Designing a minibinder against a helix-turn-helix domain protein

The binder covers a surface made of neighbouring helices, an exposed loop and a strand-and-turn edge on a helix-turn-helix domain protein from Secundilactobacillus silagincola. It is a helical protein of 81 residues that meets this surface mainly through helices 1 and 4.

Target sequence: MLNTYKVEIKPTAKQTWLIDSHISGSCLAYNLFLDINKQRYEQDYYYLDADAFNKWFNHEYLEANPDDMWIKNLYAKSVKQAFIDADVVMKRFFNKQSVFPHWRSFKCGQGSYYFVKNNKTSIISCQHHRIELPKLGWVCLKEVGCISTNADYFVIKQGWIKFQAGRYYLTCLVE

Starting binder: DDDEQFLKMLARQLKYGLKVSKKNGDDENTKIVKELLDGIQESGFDDEKDEEIMEAFKKLGFNDFDDVLYFLFRFVLRFLQ

A model of the two together, with the target as the first chain:
């Protein structure tokens, strides 16, 4: 049974920087997916789905565009999720179920990024007042006890972090 | 409001970038970051001056506010590894 928790977090200055870079990187990845597949469609090239795009991005795009190499420092599954999200919306457009998707902007209130647990032995877990998140380390929660603390740890399956009105919110799904 | 809080977040990240560029002796990026930060601070974080702030950013070669963030993460992350 999955339980959803939403809590305000109190990141350190370094963690805030990392969160902001993940949000910006997710916007960039989402928009790049849309831009590249739109250009490919206009030039009669085949469509790159999320898996193919992710491979192309990591093996070709970044070498040709070193200014975007900073994205390699981010949690790779968060970047891939941005491609997956864009793939869903782009397919709706091609199936005539929607108009062309809007580009995402951190400035315009699209300030969130997604994460999912790593399949290695490391798991996303929570202690009484803090939570360990991919690439961020242990992040303090604003309020103790917002997430169940009956066990020393529990598995966080996935979630997202949102910047909203100057504050950072974590939403997570816990099994 | 959300736009004012975005400008405050952007200024925070620019202040961090300024610290990094100065520590590493990166005079060119120090100048760029300082000019970007001055533009926001002179507005008083007034989101009604977004067009005025963005006009100043375009003179520095940035097309929108998100481009400023991309620029900042590009050079700062190289020094934080």
């Amino acid at each position: 049974m999955l339980n959803t928790y939403k809590v305000e977090i109190k990141p350190t200055a370094k963690q805030t920087w990392l969160i902001d870079s993940h949000i910006s990187g997710s916007c960039l990845a989402y928009n790049l997916f849309l831009d590249i597949n739109k250009q490919r469609y206009e030039q009669d090239y085949y469509y790159l789905d999320a898996d193919a795009f992710n491979k192309w991005f990591n093996h070709e795009y970044l070498e040709a565009n070193p200014d975007d190499m900073w994205i390699k420092n981010l949690y790779a599954k968060s970047v891939k999720q941005a491609f997956i999200d864009a793939d869903v919306v782009m397919k709706r457009f091609f199936n005539k179920q929607s108009v062309f998707p809007h580009w995402r902007s951190f400035k315009c209130g699209q300030g969130s990024y997604y994460f999912v647990k790593n399949n290695k032995t490391s798991i996303i877990s929570c202690q009484h007042h803090r939570i360990e998140l991919p690439k961020l380390g242990w992040v303090c929660l604003k309020e103790v006890g917002c997430i169940s603390t009956n066990a020393d740890y529990f598995v966080i399956k996935q979630g997202w972090i949102k910047f909203q009105a100057g504050r950072y919110y974590l939403t997570c799904l816990v099994e | 409001d959300d736009d004012e809080q975005f400008l405050k977040m952007l200024a925070r990240q620019l202040k961090y970038g300024l610290k990094v560029s100065k520590k590493n002796g990166d005079d060119e990026n120090t100048k760029i970051v300082k000019e970007l930060l001055d533009g926001i601070q002179e507005s008083g974080f007034d989101d009604e001056k977004d067009e005025e702030i963005m006009e100043a950013f375009k003179k520095l070669g940035f097309n929108d506010f998100d481009d400023v963030l991309y620029f900042l993460f590009r050079f700062v992350l190289r020094f934080l590894q």

The target's helices present W17, D20, S21, S24, D67 and W70, the loop carries S105, F106 and K107, and the edge includes F163, A165 and Y168. All structures and outcomes here are model predictions, and none has been checked by experiment. Each trial makes one or more replacements in the working design, meaning the best binder so far, and is compared with it. Replacements always refer to binder residues.

Trial 1. The sequence containing Y16F is predicted to bind the target about as tightly as the working design. Y16, in helix 1, rests against target W17, and phenylalanine does the same. The ring appears to supply this contact with little help from the hydroxyl. The working design stays as it is.

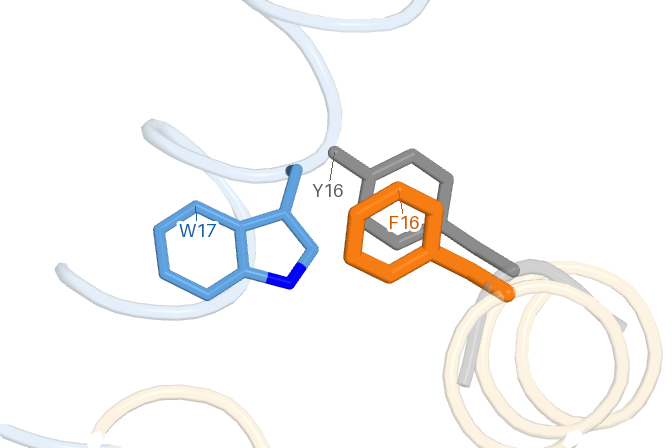
Y16F beside target W17, with the old side chain in gray, the new one in orange and target residues in blue. Dashes in these pictures mark polar contacts in a single prediction; some don't hold up in repeat predictions, and the text doesn't count them.

Trial 2. Against the target, the F6M+R74M variant is predicted to perform far worse than the working design. F6, in helix 1, lies against target F106 and K107. R74, in helix 4, touches target D67 and W70 and hydrogen-bonds to the D67 backbone. Methionine offers neither an aromatic ring nor a charged tip, but the variant has no reliable modelled placement, and the two effects cannot be separated.

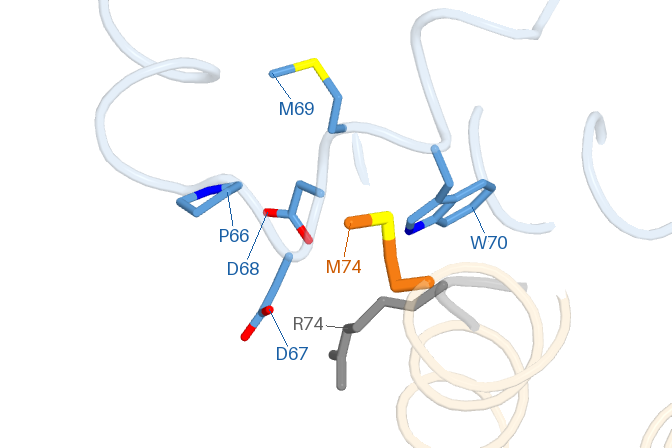
R74M, laid onto the earlier design's pose, with target D67, W70 and their neighbours.

Trial 3. With D66S+R74N, the binder is expected to be a much looser partner than the working design. D66, in helix 4, hydrogen-bonds to target S105 and to the backbone of F106 and K107, a good setting for a carboxylate. The shorter serine only grazes S105. N74 still touches target D67 but loses the backbone bond and the W70 contact. Either loss could contribute.

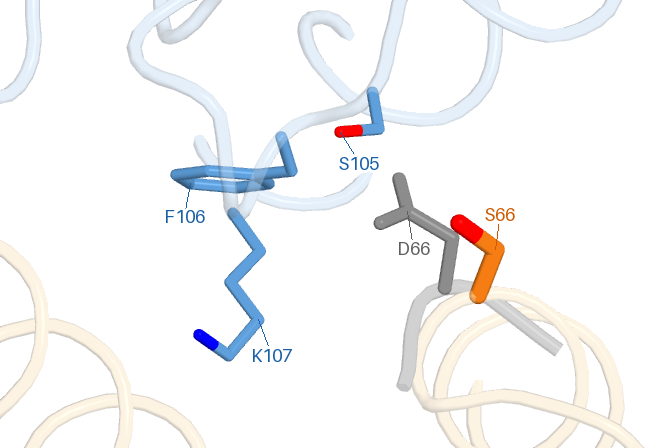
D66S with target S105, F106 and K107.

Trial 4. The sequence containing D2R+F6L is predicted to bind far more loosely. D2 hydrogen-bonds to the backbone of target A165, and arginine reverses its charge, while leucine removes the ring that meets target F106 and K107. No dependable complex emerges to show which change matters.

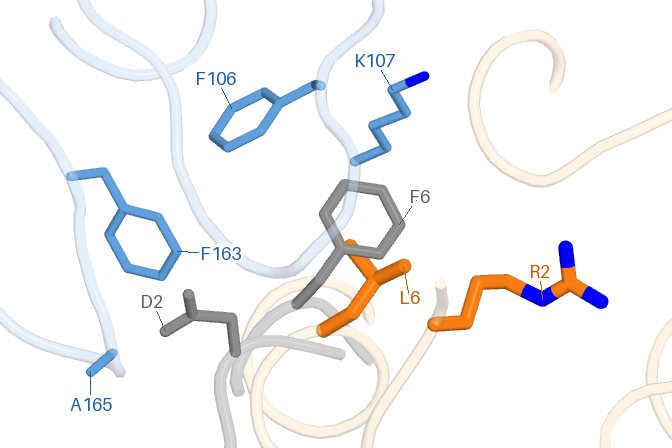
D2R and F6L with target F106, K107, F163 and A165.

Trial 5. The F73Q+L77V variant is computed to perform worse than the working design. Binder F73, in helix 4, spreads across target W17, D20, S21, S24 and W70. Glutamine gains a hydrogen bond to S21 but no longer reaches D20 or S24. One turn along, the smaller V77 keeps target W70 and loses W17, and binder Y70 also slips off W70. Thinner coverage of the target's helices probably outweighs the new bond.

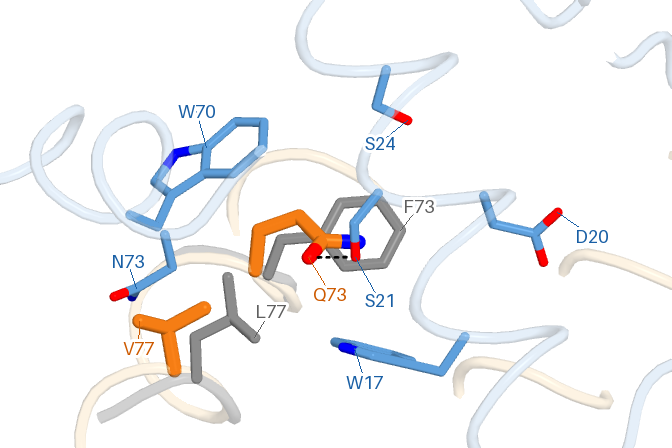
F73Q and L77V with target W17, D20, S21, S24, W70 and N73.

Trial 6. F6L, now on its own, gives a predicted binder far looser than the working design, with no trustworthy position on the target. This replacement is therefore enough to account for trial 4. Leucine is hydrophobic too, so the site beside target F106 and K107 seems to need the size or flat face of phenylalanine.

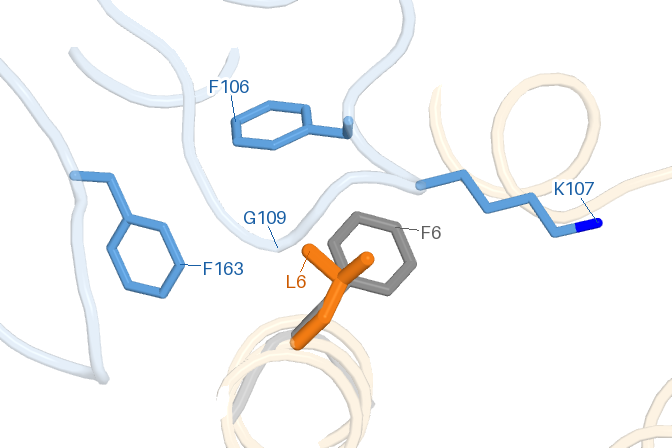
F6L with target F106, K107, G109 and F163.

Trial 7. The sequence containing D2N is predicted to bind with essentially unchanged tightness. Asparagine preserves the hydrogen bond that aspartate makes to the backbone of target A165, which suggests that a negative charge is dispensable at this end of helix 1. The working design keeps D2.

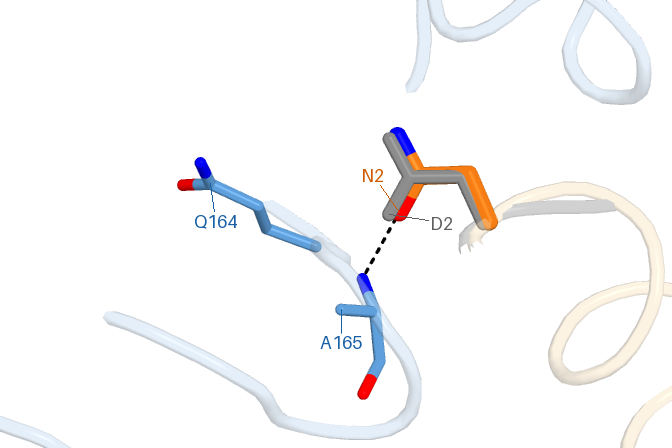
D2N with target Q164 and A165.

Trial 8. Against the target, the F65Q variant is expected to perform far worse than the working design. F65, in helix 4, leans on target K107, whose long carbon chain suits an aromatic face. With glutamine, the binder's placement becomes uncertain. So large an effect from a modest contact may mean that F65 also supports the binder's own fold.

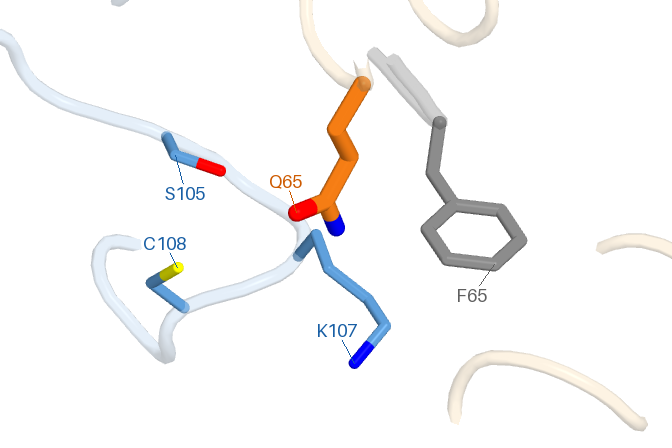
F65Q, laid onto the earlier design's pose, with target S105, K107 and C108.

Trial 9. D3Y yields a binder predicted to be about as tight as the working design. The salt bridge from D3, in helix 1, to target K107 gives way to a tyrosine lying against that lysine. Binder D66 meanwhile loses its packing with target F106 and its bond to the K107 backbone. The new contact may offset these losses, but with no net gain, D3 stays.

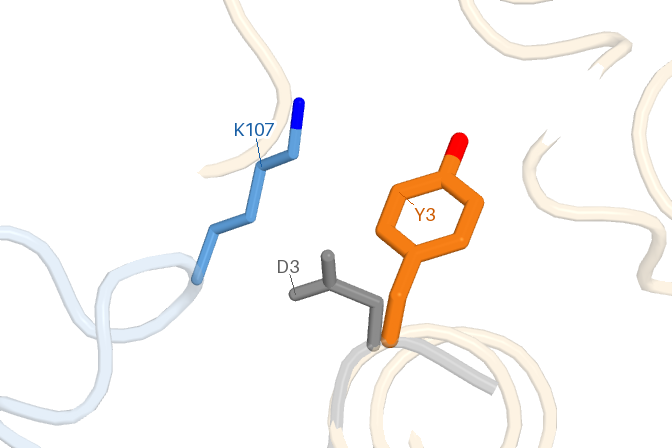
D3Y with target K107.

Trial 10. The sequence containing F73Q+Q81L is predicted to bind more loosely. Q73 again bonds to target S21 and gives up D20 and S24. At the binder's tail, L81 settles against target N73, which glutamine hardly reached, and binder L77 now touches it too. F73Q is common to this trial and trial 5, making the missing ring the likely cause, although it is never tested alone.

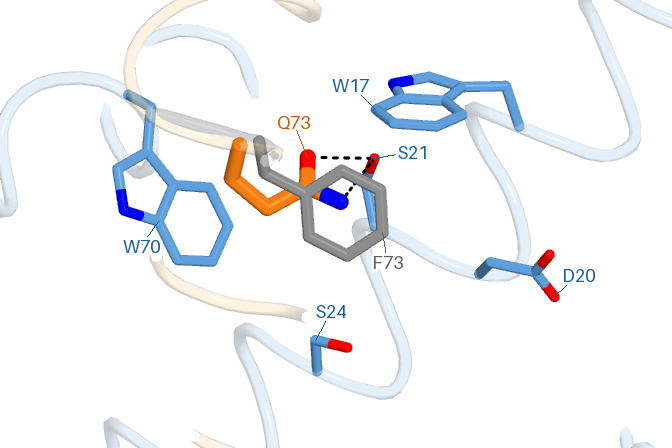
F73Q with target W17, D20, S21, S24 and W70.

Trial 11. The Y70I+V76L variant is modelled as performing worse than the working design. Binder Y70, in helix 4, spans target S24, L28 and W70, whereas isoleucine reaches only W70. L76 touches target W17 just as valine does, and binder L77 picks up target N73. The shorter reach at position 70 is a plausible explanation, though V76L may share the responsibility.

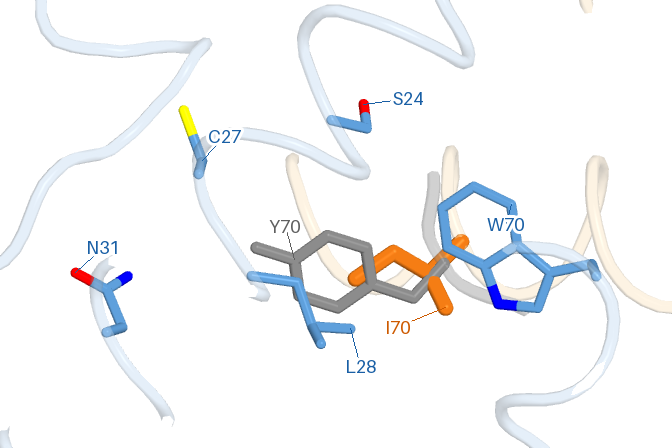
Y70I with target S24, C27, L28, N31 and W70.

Trial 12. With Y16F+L77F, the binder is predicted to be tighter than the working design. F16 keeps the contact with target W17. L77 touches target W17 and W70, while the larger F77 shifts from W17 to cover target L18, S21, W70, N73 and L74. Binder Y70 loses its contact with W70. Since Y16F alone made little difference, the gain probably comes from F77 filling more of the space between the target's helices. Both replacements enter the working design.

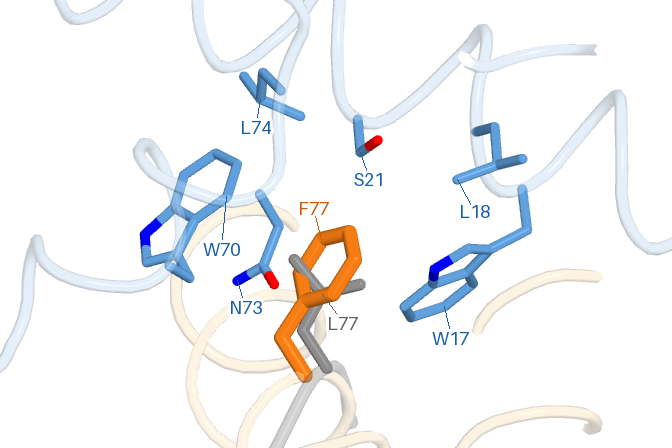
L77F with target W17, L18, S21, W70, N73 and L74.

Trial 13. The sequence containing F6R+F73L is predicted to bind far more loosely than the updated working design. It removes both the ring beside target F106 and K107 and the ring across the target's helices, and no credible bound arrangement remains. Arginine also brings a positive charge near K107. The result fits the earlier sensitivity of position 6 but says little about leucine at 73.

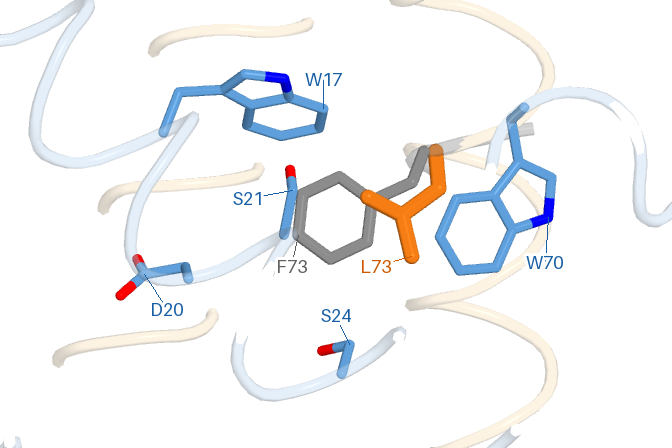
F73L with target W17, D20, S21, S24 and W70.

Trial 14. Against the target, the S21V+R74G variant is computed to perform worse than the working design. Binder position 21, in helix 1, makes no lasting target contact as serine or valine. R74 now forms a salt bridge with target D67 and lies against W70, while glycine scarcely meets either. Binder D66 also loses its bond to the target K107 backbone. These losses, with glycine's tendency to weaken helices, point toward R74G, but an indirect effect of S21V remains possible.

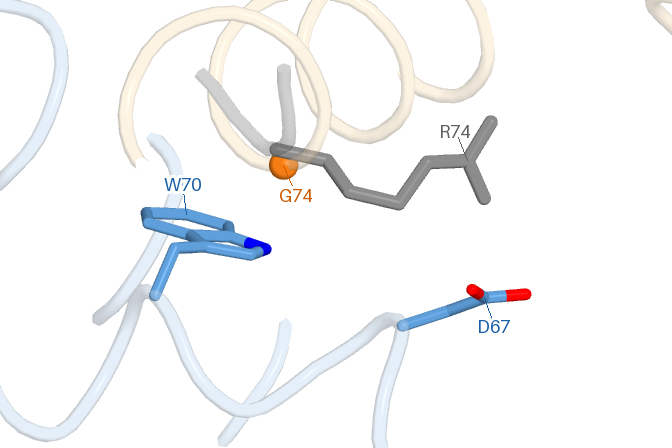
R74G with target D67 and W70.

Trial 15. F6N+F65E produces a binder expected to be far looser than the working design. Both phenylalanines flanking target K107 become polar, and the complex can no longer be modelled with confidence. Glutamate could in principle pair with the lysine, but nothing suggests that this compensates for the missing rings.

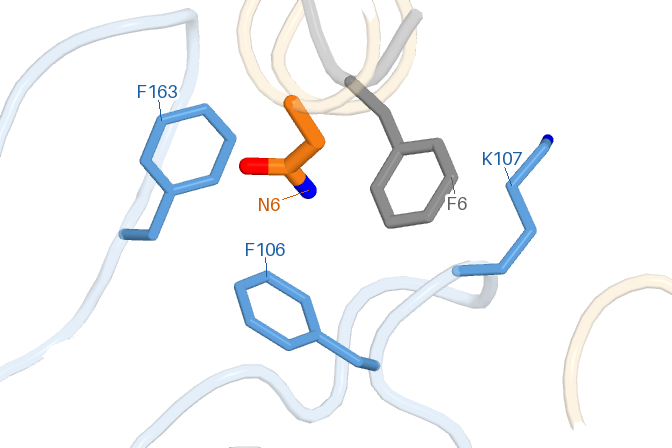
F6N, laid onto the earlier design's pose, with target F106, K107 and F163.

Trial 16. The sequence containing Q5L+L69K is predicted to bind far more loosely. Q5, in helix 1, sits against target A165 and G166, and L69, in helix 4, against target F106. A charged lysine may be poorly suited to that hydrophobic contact. However, the variant's placement is unreliable, and Q5L cannot be ruled out as a cause.

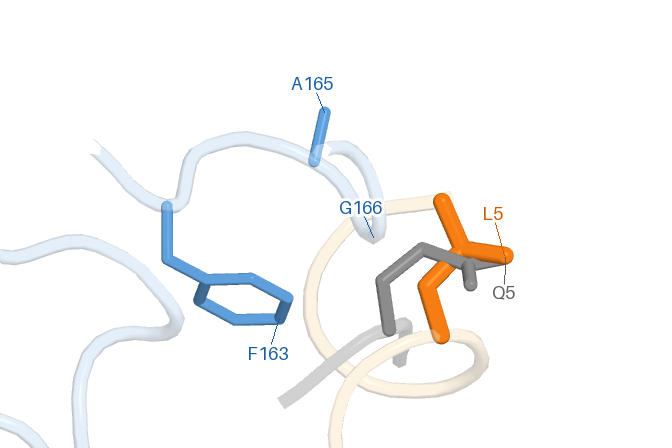
Q5L with target F163, A165 and G166.

Trial 17. The Q13N variant is predicted to perform better than the working design. Q13, in helix 1, touches target W17 and hydrogen-bonds to D20. Asparagine, one carbon shorter, keeps the D20 bond and gives up W17. The contacts alone do not explain the gain, though a less flexible side chain may hold the bond at lower cost. Q13N joins the working design.

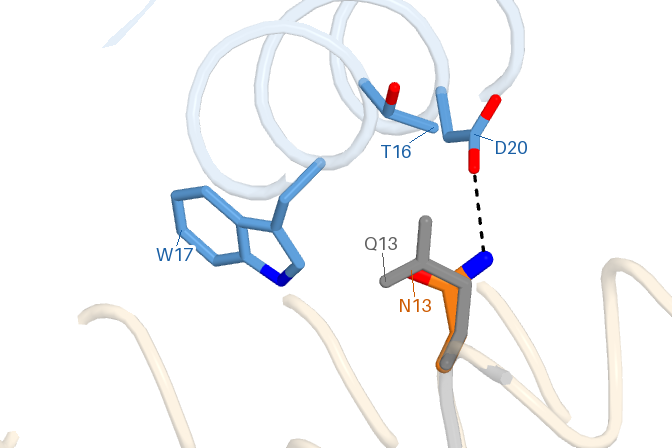
Q13N with target T16, W17 and D20.

The best design overall carries Q13N+Y16F+L77F and is predicted to bind far better than the starting binder. In its confidently modelled complex, F77 touches target W17 as well, binder L80 adds to the packing on W17, and binder R78 joins R74 in pairing with target D67.

Final binder: DDDEQFLKMLARNLKFGLKVSKKNGDDENTKIVKELLDGIQESGFDDEKDEEIMEAFKKLGFNDFDDVLYFLFRFVFRFLQ

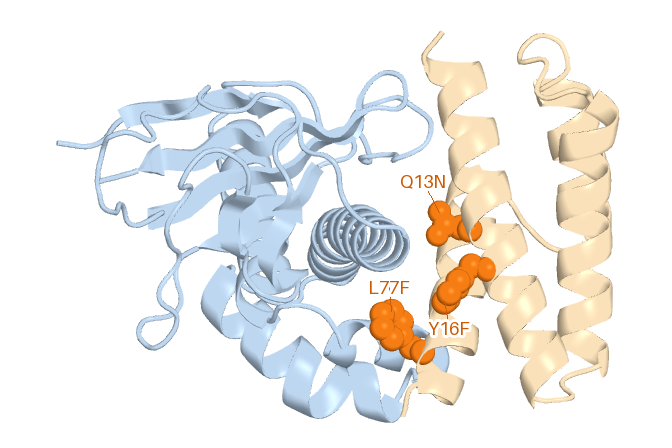
The whole final complex, with the target in pale blue, the binder in pale orange and the side chains that differ from the start as orange spheres.

Around the target's F106 and K107 loop, the predictions favor phenylalanine at binder positions 6 and 65, the clearest requirements because single replacements isolate them. With less certainty, they favor keeping L69 against F106 and D66 bonded to the loop. Across the target's helices, they favor broad aromatic side chains: F73 and F77 around W17 and W70, and Y70 reaching toward L28.

At the polar contacts, the predictions favor a short amide at binder position 13 for target D20, and they are consistent with keeping arginine at 74 for target D67. There is some freedom at the margins, where position 2 accepts aspartate or asparagine, position 3 aspartate or tyrosine, and position 16 tyrosine or phenylalanine. The main thing to avoid is trading the central aromatic rings for smaller, polar or charged side chains, even when the exchange offers a new hydrogen bond.